The target is an EF-Tu-like domain-containing protein from Candidatus Kerfeldbacteria, possibly just one domain of it. The site spans several strands and their neighbouring loops, and the binder is a helical, 79-residue minibinder.

Target sequence: MGIQGGNLEDFRGKVIKVFNHIRCVGIEVKKGTLNKGDILMFVKDGSLSLRNPKVYKYTQRIDSIEIDHQPVDKVEKRQRCGVKINIPIPGTLPPNGAVVTRVPAG

Starting binder: SYYSEFGGAYDELEQMVENFINAISLYLQQQGNQPLLRKVAAIVEGDKELYKKFRAIVEENRDKSEEEIFDLRIAFLAQ

Predicted complex (target, then binder):
């Protein structure tokens, strides 16, 4: 925990906005690249408030990525994108500040 | 398609409301309170009248601690 080791060096992002109505989050890429089809894990320690101290964790393959209303296949370092989140309850999207990592294929 | 709001100015109050909707929803999910969670989901998905009231409560109390305003929001939703 708290361990940004070499095992996470190929990708890192951060949730910077949440759009509950359209089930979308904004991600800023901090390291590496995000590719369409990647499996991403969203984690936030301490959650959203003192009343909800549990860790948020959610994993999803990302099939839809947009930058400025344009579908893209790749997002580079320092770029911001919107990704569609398939959670059926719209208020439970990955929260602002969640750390985003790529899940290895195997 | 998505909005391109990432590159433009966004309403700070609107993002506060979105974040508090997140916090309340996750709390209610953890507590197993499905009736209130569904009510929040309805606000999010298109009850514009309820959303405006909820936003007004957030705005009127933006200087209060998250703990203080959290209870007010839950009490409102339980009505």
């Amino acid at each position: 925990m708290g361990i940004q080791g070499g095992n996470l060096e190929d990708f890192r992002g951060k949730v910077i906005k949440v759009f509950n109505h359209i089930r979308c989050v904004g991600i800023e890429v901090k390291k590496g690249t995000l590719n369409k089809g990647d499996i991403l894990m969203f984690v936030k320690d301490g959650s959203l408030s003192l009343r909800n101290p549990k860790v948020y964790k959610y994993t999803q393959r990302i099939d839809s990525i947009e930058i400025d209303h344009q579908p893209v296949d790749k997002v580079e370092k320092r770029q911001r994108c919107g990704v569609k989140i398939n959670i059926p309850i719209p208020g439970t999207l990955p929260p602002n500040g969640a750390v985003v990592t790529r899940v290895p294929a195997g | 398609s998505y909005y391109s709001e990432f590159g433009g100015a966004y309403d700070e109050l609107e993002q506060m409301v979105e974040n508090f909707i997140n916090a309340i929803s996750l709390y209610l999910q953890q507590q197993g309170n499905q009736p209130l969670l569904r009510k929040v989901a309805a606000i999010v998905e298109g009850d514009k009248e309820l959303y405006k009231k909820f936003r007004a409560i957030v705005e009127e109390n933006r200087d209060k601690s998250e703990e203080e305003i959290f209870d007010l929001r839950i009490a409102f939703l339980a009505q």

Every structure and verdict here comes from computation, with no affinity measured. Each design makes its changes to the best binder so far, the current lead.

## Positions 4, 5, 22 and 26

What happens with lysine in place of Ser4, aspartate in place of Glu5, phenylalanine in place of Asn22 and threonine in place of Leu26? The design ranks far worse, with no reliable pose. In the starting binder's first helix, Asn22 hydrogen-bonds to the backbone of target Gly91 and Leu93, while Leu26 rests against target Leu48, Tyr56 and Thr92. Phenylalanine lacks the amide and threonine offers less nonpolar surface, so either could contribute.

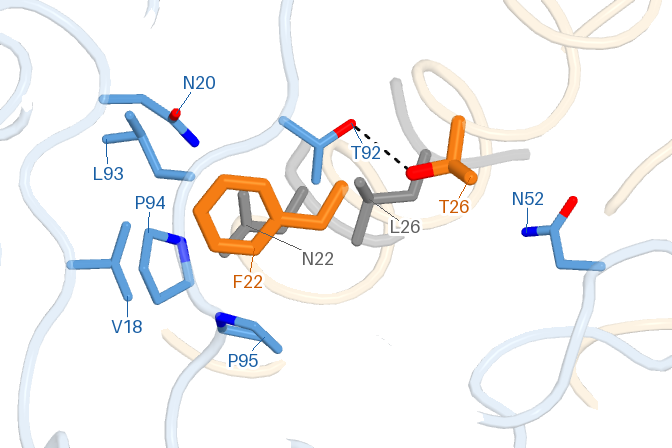
Phenylalanine in place of Asn22 and threonine in place of Leu26 near target Thr92, Leu93 and Pro95, with old side chains gray, new ones orange and target residues blue. Each close-up shows one of several predicted models, with close polar atoms joined by dashes; the text goes by what most predictions agree on, which may be fewer bonds.

## Positions 18 and 30

How does the binder fare with asparagine in place of both Glu18 and Gln30? It is predicted to bind more weakly. Binder Asn18 keeps the hydrogen bonds to target Asn20 but stops packing against it, and binder Asn30 still touches target Lys54. Both side chains are shorter, but with new contacts appearing elsewhere, the cause is unclear.

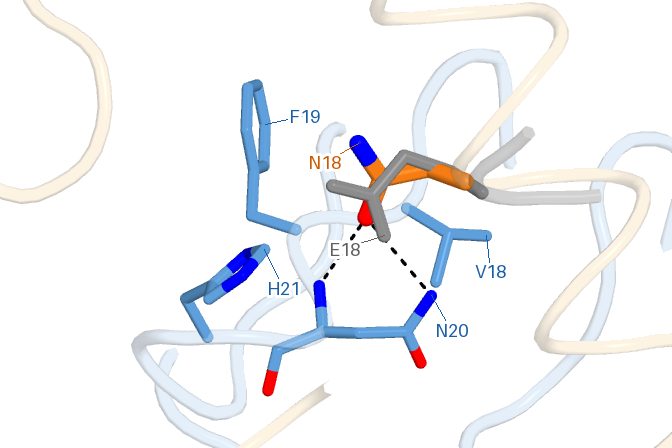
Asparagine in place of Glu18, beside target Phe19, Asn20 and His21.

## Positions 34 and 44

What about glutamate in place of Gln34 and glycine in place of Val44, both in the second helix? The ranking is essentially unchanged. Valine lies against target Asn20, His21 and Pro90, whereas glycine only brushes His21, and the new glutamate grazes Pro90. Binder Ser25 gains a backbone hydrogen bond with target Thr92, perhaps offsetting the loss. The starting binder remains the lead.

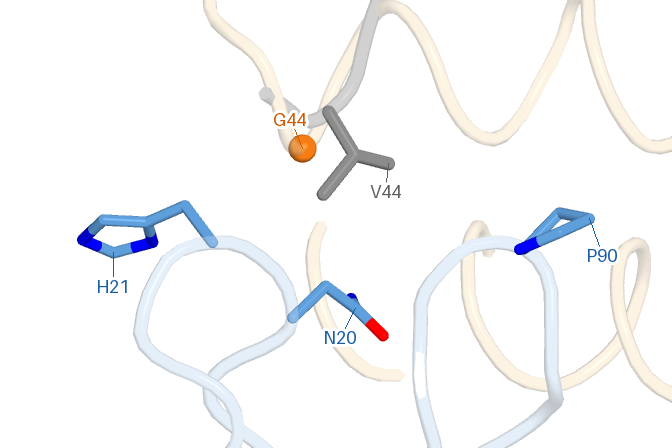
Glycine in place of Val44, near target Asn20, His21 and Pro90.

## Positions 6, 10, 18 and 70

Suppose we put tyrosine in place of Phe6, phenylalanine in place of Tyr10, methionine in place of Glu18 and asparagine in place of Phe70: what follows? The modelled interaction gets far weaker, and no dependable pose emerges. Binder Phe6 had nestled among target Lys17, Phe19, Gly26 and Cys81, where a hydroxyl may fit poorly. Methionine also lacks polar groups for target Asn20, and asparagine has no ring to lay against target Arg51.

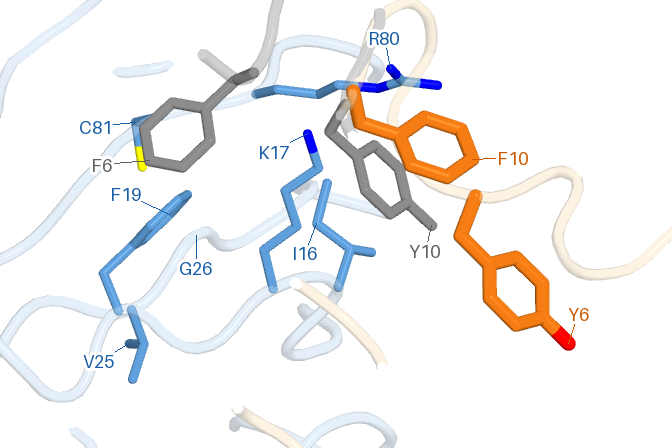
Tyrosine in place of Phe6 and phenylalanine in place of Tyr10, overlaid on the earlier pose near target Lys17, Phe19 and Cys81.

## Positions 2 and 21

What comes of lysine in place of Tyr2 and tyrosine in place of Ile21? Predicted binding is much weaker, and the pose is uncertain. In the binder's opening loop, Tyr2 had covered target Cys24, Val83 and Lys84 and hydrogen-bonded to target Ser64. Lysine might be repelled by Lys84, or the bulky new tyrosine might crowd target Asn20 and Gly91, which isoleucine only skims.

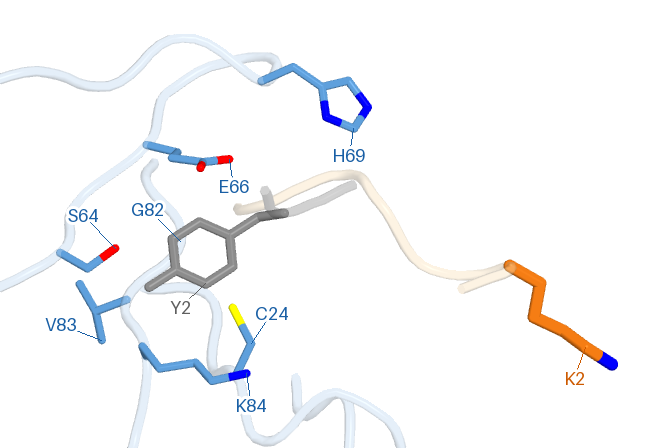
Lysine in place of Tyr2, overlaid on the earlier pose near target Cys24, Ser64 and Lys84.

## Positions 4, 21, 27 and 37

How about histidine in place of Ser4, glutamine in place of Ile21, glutamine in place of Tyr27 and tryptophan in place of Leu37? This design ranks far worse and cannot be placed with confidence. Larger rings arrive where serine met target Asp68 and His69 and leucine met target Ile89, while the ring against target Arg51 disappears. Crowding and lost packing are both plausible.

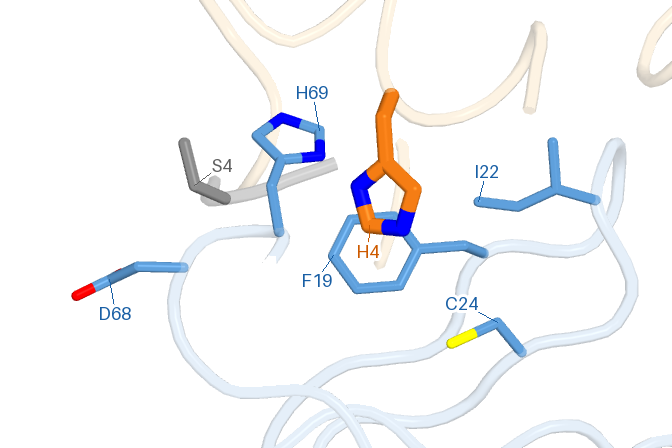
Histidine in place of Ser4, overlaid on the earlier pose beside target Asp68 and His69.

## Positions 22, 26, 27 and 30

What if the first helix has tyrosine in place of Asn22, aspartate in place of Leu26, and phenylalanine in place of both Tyr27 and Gln30? It is predicted to bind far more weakly, without a trustworthy pose. The amide that bonded to the target backbone is gone, and a charge replaces leucine beside target Leu48 and Tyr56, where shedding water would probably be costly. Binder positions 22 and 26 change only together, so their effects cannot be separated.

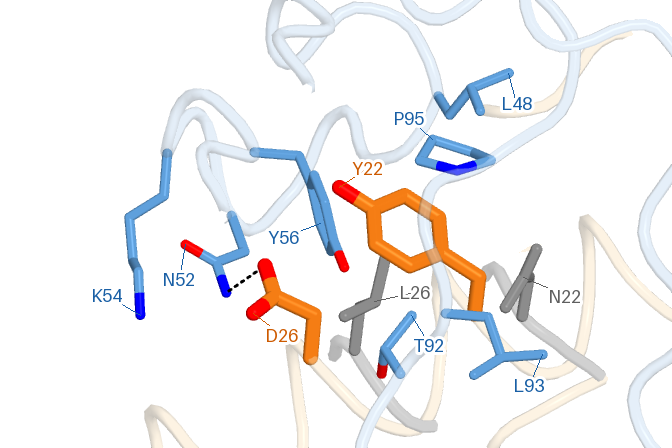
Tyrosine in place of Asn22 and aspartate in place of Leu26, near target Leu48, Tyr56 and Leu93.

## Positions 2 and 45

Where do histidine in place of Tyr2 and threonine in place of Glu45 leave us? The modelled interaction holds about steady, and the lead stays. Histidine trades tyrosine's broad contacts for target His69, and threonine exchanges a salt bridge with target Arg23 for packing on target Ile89. Binder Glu67 also loses its salt bridge to target Arg51. Binder Ser25 bonds to target Thr92 again, but the contacts do not fully explain the tolerance.

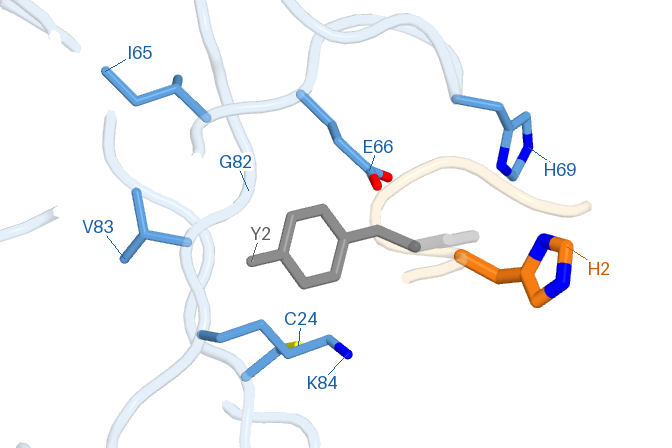
Histidine in place of Tyr2, near target Cys24, Glu66 and His69.

## Positions 38 and 44

What results from glutamine in place of Arg38 and glycine in place of Val44? The design ranks better and becomes the current lead. Arginine had no lasting contact, but glutamine settles against target Pro90. Glycine again gives up valine's packing, and the bond from binder Ser25 to target Thr92 appears. Since this glycine earlier came with no gain, glutamine is the likelier contributor, though it is never tested alone.

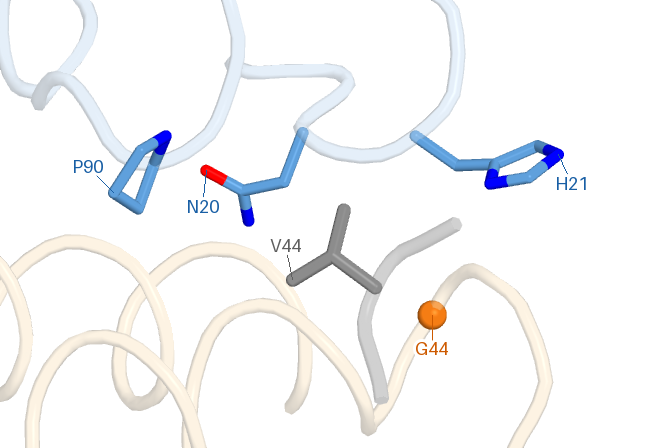
Glycine in place of Val44, with target Asn20, His21 and Pro90.

## Positions 6 and 67

How does this lead respond to tyrosine in place of Phe6 and methionine in place of Glu67? Its modelled interaction becomes much weaker. Tyrosine only grazes target Lys17 and Phe19, losing phenylalanine's packing on target Gly26, Cys81 and Gly82. Methionine, in the fourth helix, touches target Leu50 but cannot form glutamate's salt bridge with target Arg51. Both designs with tyrosine here fare badly, suggesting the hydroxyl is unwelcome.

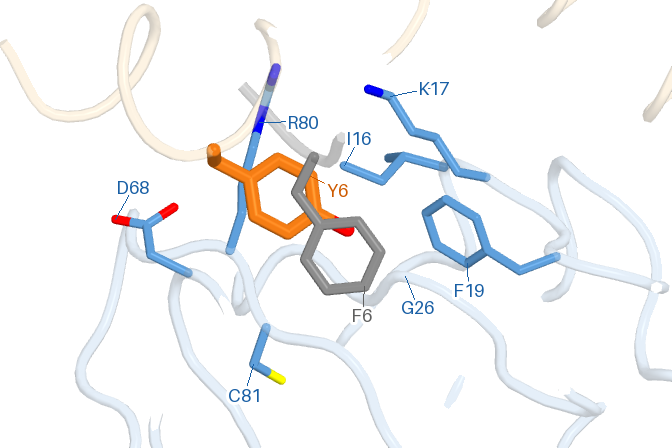
Tyrosine in place of Phe6, near target Lys17, Phe19 and Cys81.

## Positions 2, 3, 29 and 67

What do we get with asparagine in place of each of Tyr2, Tyr3 and Glu67, plus leucine in place of Gln29? The ranking is far worse. The binder's tyrosines, by now lying against target Ile22 and Glu66, give way to small amides that make little contact. Leucine cannot reproduce glutamine's hydrogen bonds to target Thr92, binder Ser25 loses its own, and the salt bridge to target Arg51 goes. The damage is probably shared.

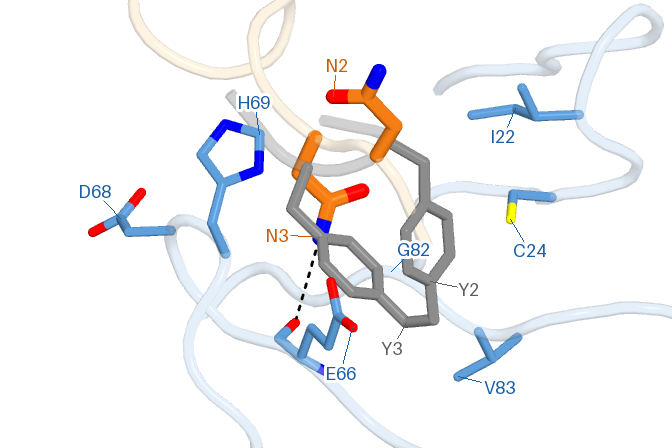
Asparagine in place of Tyr2 and Tyr3, near target Ile22, Glu66 and His69.

## Positions 20 and 73

What is the effect of leucine in place of Phe20 and methionine in place of Arg73? The binder is predicted to bind more tightly, and both changes carry forward. Neither old residue has a steady target contact, and of the new ones only leucine brushes the target, at Leu50. Elsewhere, binder Ser1, Tyr2 and Glu18 gain packing on target His69, Lys84 and Phe19, respectively. The effect may be indirect, through how the helices sit.

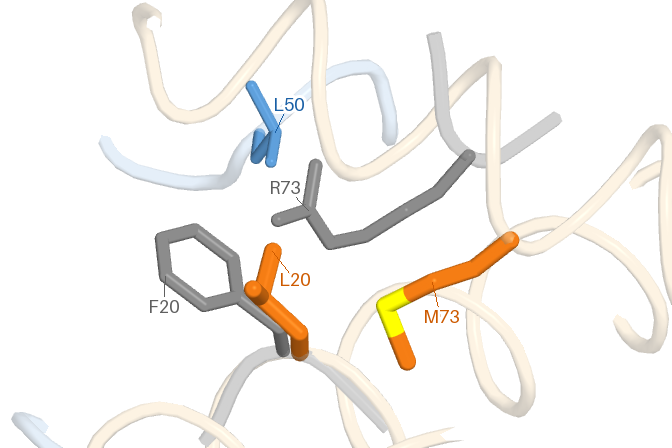
Leucine in place of Phe20 and methionine in place of Arg73, with target Leu50.

## Positions 34 and 76

And glutamate in place of Gln34 with leucine in place of Phe76? The design ranks about level with the current lead, which stays. Binder position 34 only skims target Pro90 with either side chain, and position 76 makes no steady contact. Some packing by binder Ser1 and Tyr2 is lost, apparently at little cost.

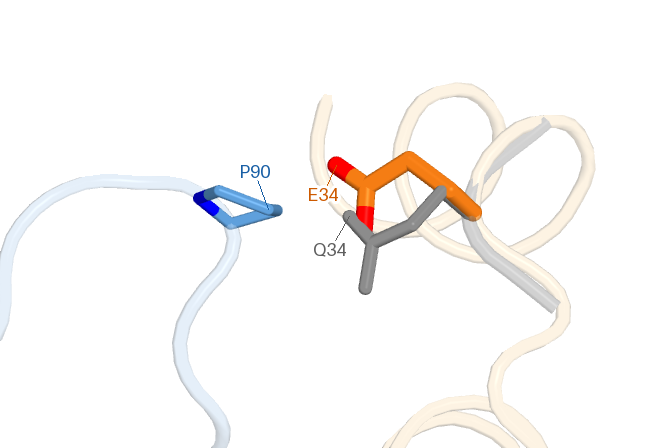
Glutamate in place of Gln34, beside target Pro90.

## Positions 10, 11, 18 and 19

What happens with aspartate in place of Tyr10, glutamate in place of Asp11, glutamine in place of Glu18 and histidine in place of Asn19? The modelled interaction gets stronger, making this the current lead. Binder Glu11, longer than aspartate, reaches target Lys17 for a salt bridge, and binder His19 turns simple packing on target Asn96 into a hydrogen bond. Binder Gln18 packs less but keeps the bonds to target Asn20 and His21, while binder Asp10 stays clear of the target. Binder Glu67 also regains its bridge to target Arg51. No single change can be credited.

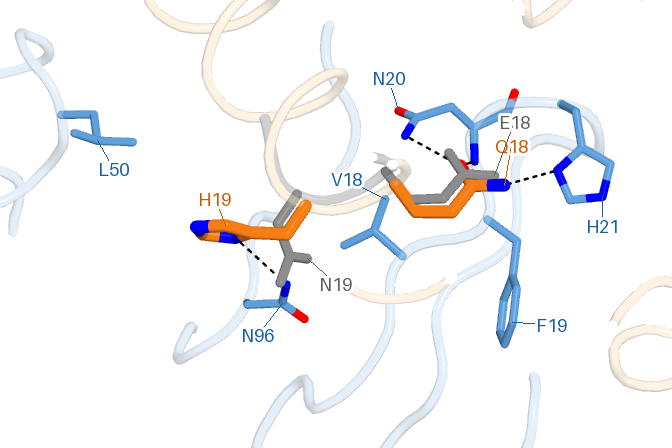
Glutamine in place of Glu18 and histidine in place of Asn19, near target Asn20, His21 and Asn96.

## Positions 45 and 71

How do glutamine in place of Glu45 and tyrosine in place of Asp71 fare? Predicted binding falls sharply, leaving no convincing pose. Binder Glu45 had rested on target Ile89, and binder Asp71 had formed a salt bridge with target Arg51. Because an uncharged threonine was tolerated at position 45, replacing the small acid at 71 with a bulky ring is the stronger suspect.

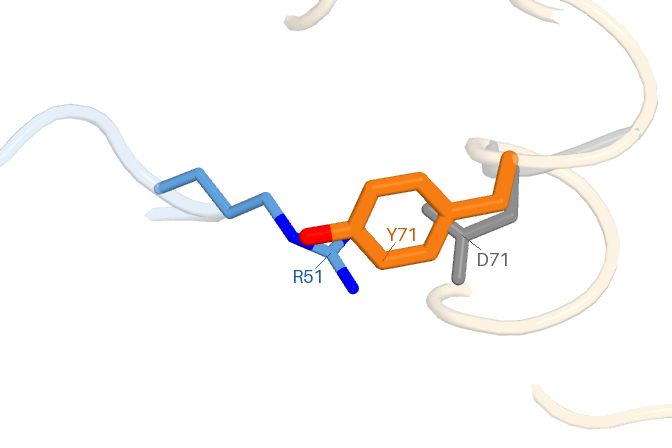
Tyrosine in place of Asp71, overlaid on the earlier pose beside target Arg51.

## Positions 25 and 45

What about glutamine in place of Ser25 and isoleucine in place of Glu45? The design ranks much worse. Serine fits closely against target Thr92 and hydrogen-bonds to it, whereas glutamine makes only glancing contact, perhaps being too long for the gap. Isoleucine preserves the packing on target Ile89. Farther away, binder Glu67 loses its hold on target Arg51, suggesting that the whole binder shifts.

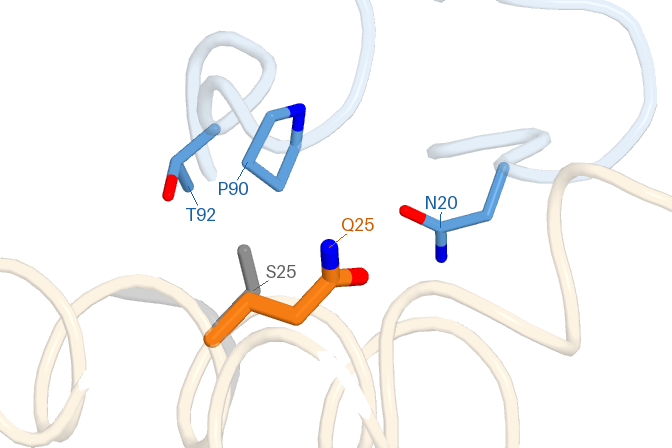
Glutamine in place of Ser25, near target Asn20, Pro90 and Thr92.

## Positions 1, 18, 30 and 67

What follows from asparagine in place of Ser1, threonine in place of Gln18, tryptophan in place of Gln30 and valine in place of Glu67? The binder is predicted to bind far more weakly, and its placement is unreliable. The original residues had bonded to target Glu66 and His69, Asn20 and His21, the Lys54 backbone, and Arg51, respectively. Threonine may be too short and valine has no charge, but any of the changes could matter.

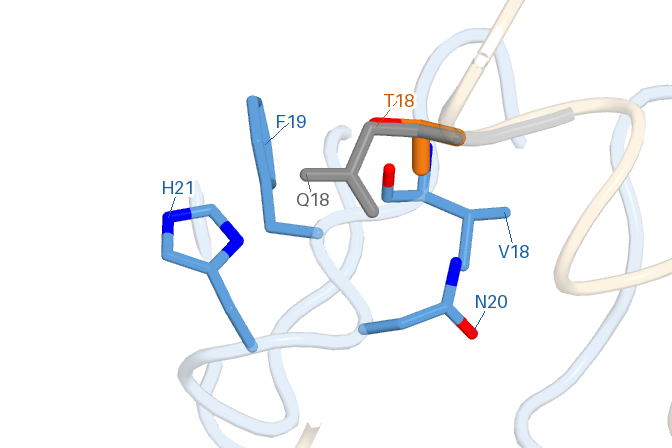
Threonine in place of Gln18, overlaid on the earlier pose near target Phe19, Asn20 and His21.

## What this target wants

The best design carries Asp10, Glu11, Gln18, His19, Leu20, Gln38, Gly44 and Met73. It ranks far better than the start, with a confidently predicted interface.

Its sequence: SYYSEFGGADEELEQMVQHLINAISLYLQQQGNQPLLQKVAAIGEGDKELYKKFRAIVEENRDKSEEEIFDLMIAFLAQ

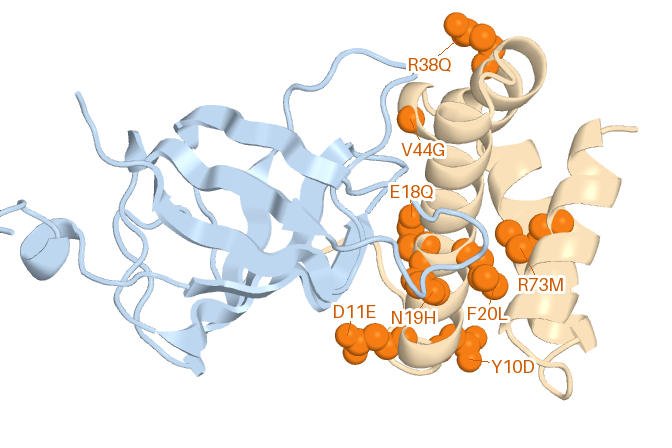
The final complex, with the target pale blue, the binder pale orange and side chains that differ from the start as orange spheres.

Although the changes always come in groups, the predictions favor a first helix rich in hydrogen bonds. That means a long polar side chain at binder position 18 for target Asn20 and His21, asparagine at 22 for the target Leu93 backbone, and a small serine at 25 and glutamine at 29 for target Thr92. Binder Leu26 supplies nonpolar packing on target Tyr56.

Around that helix, they favor acids at binder positions 67 and 71 for target Arg51, flanked by binder Tyr27 and Phe70. Binder Glu11 suits target Lys17, binder His19 suits target Asn96, and binder Leu37, Gln38 and Ala41 cover target Pro90.

The predictions discourage tyrosine at binder position 6, short or nonpolar replacements at 18, rings at 22, polar residues at 26, a longer side chain at 25 and removing the acids that face target Arg51.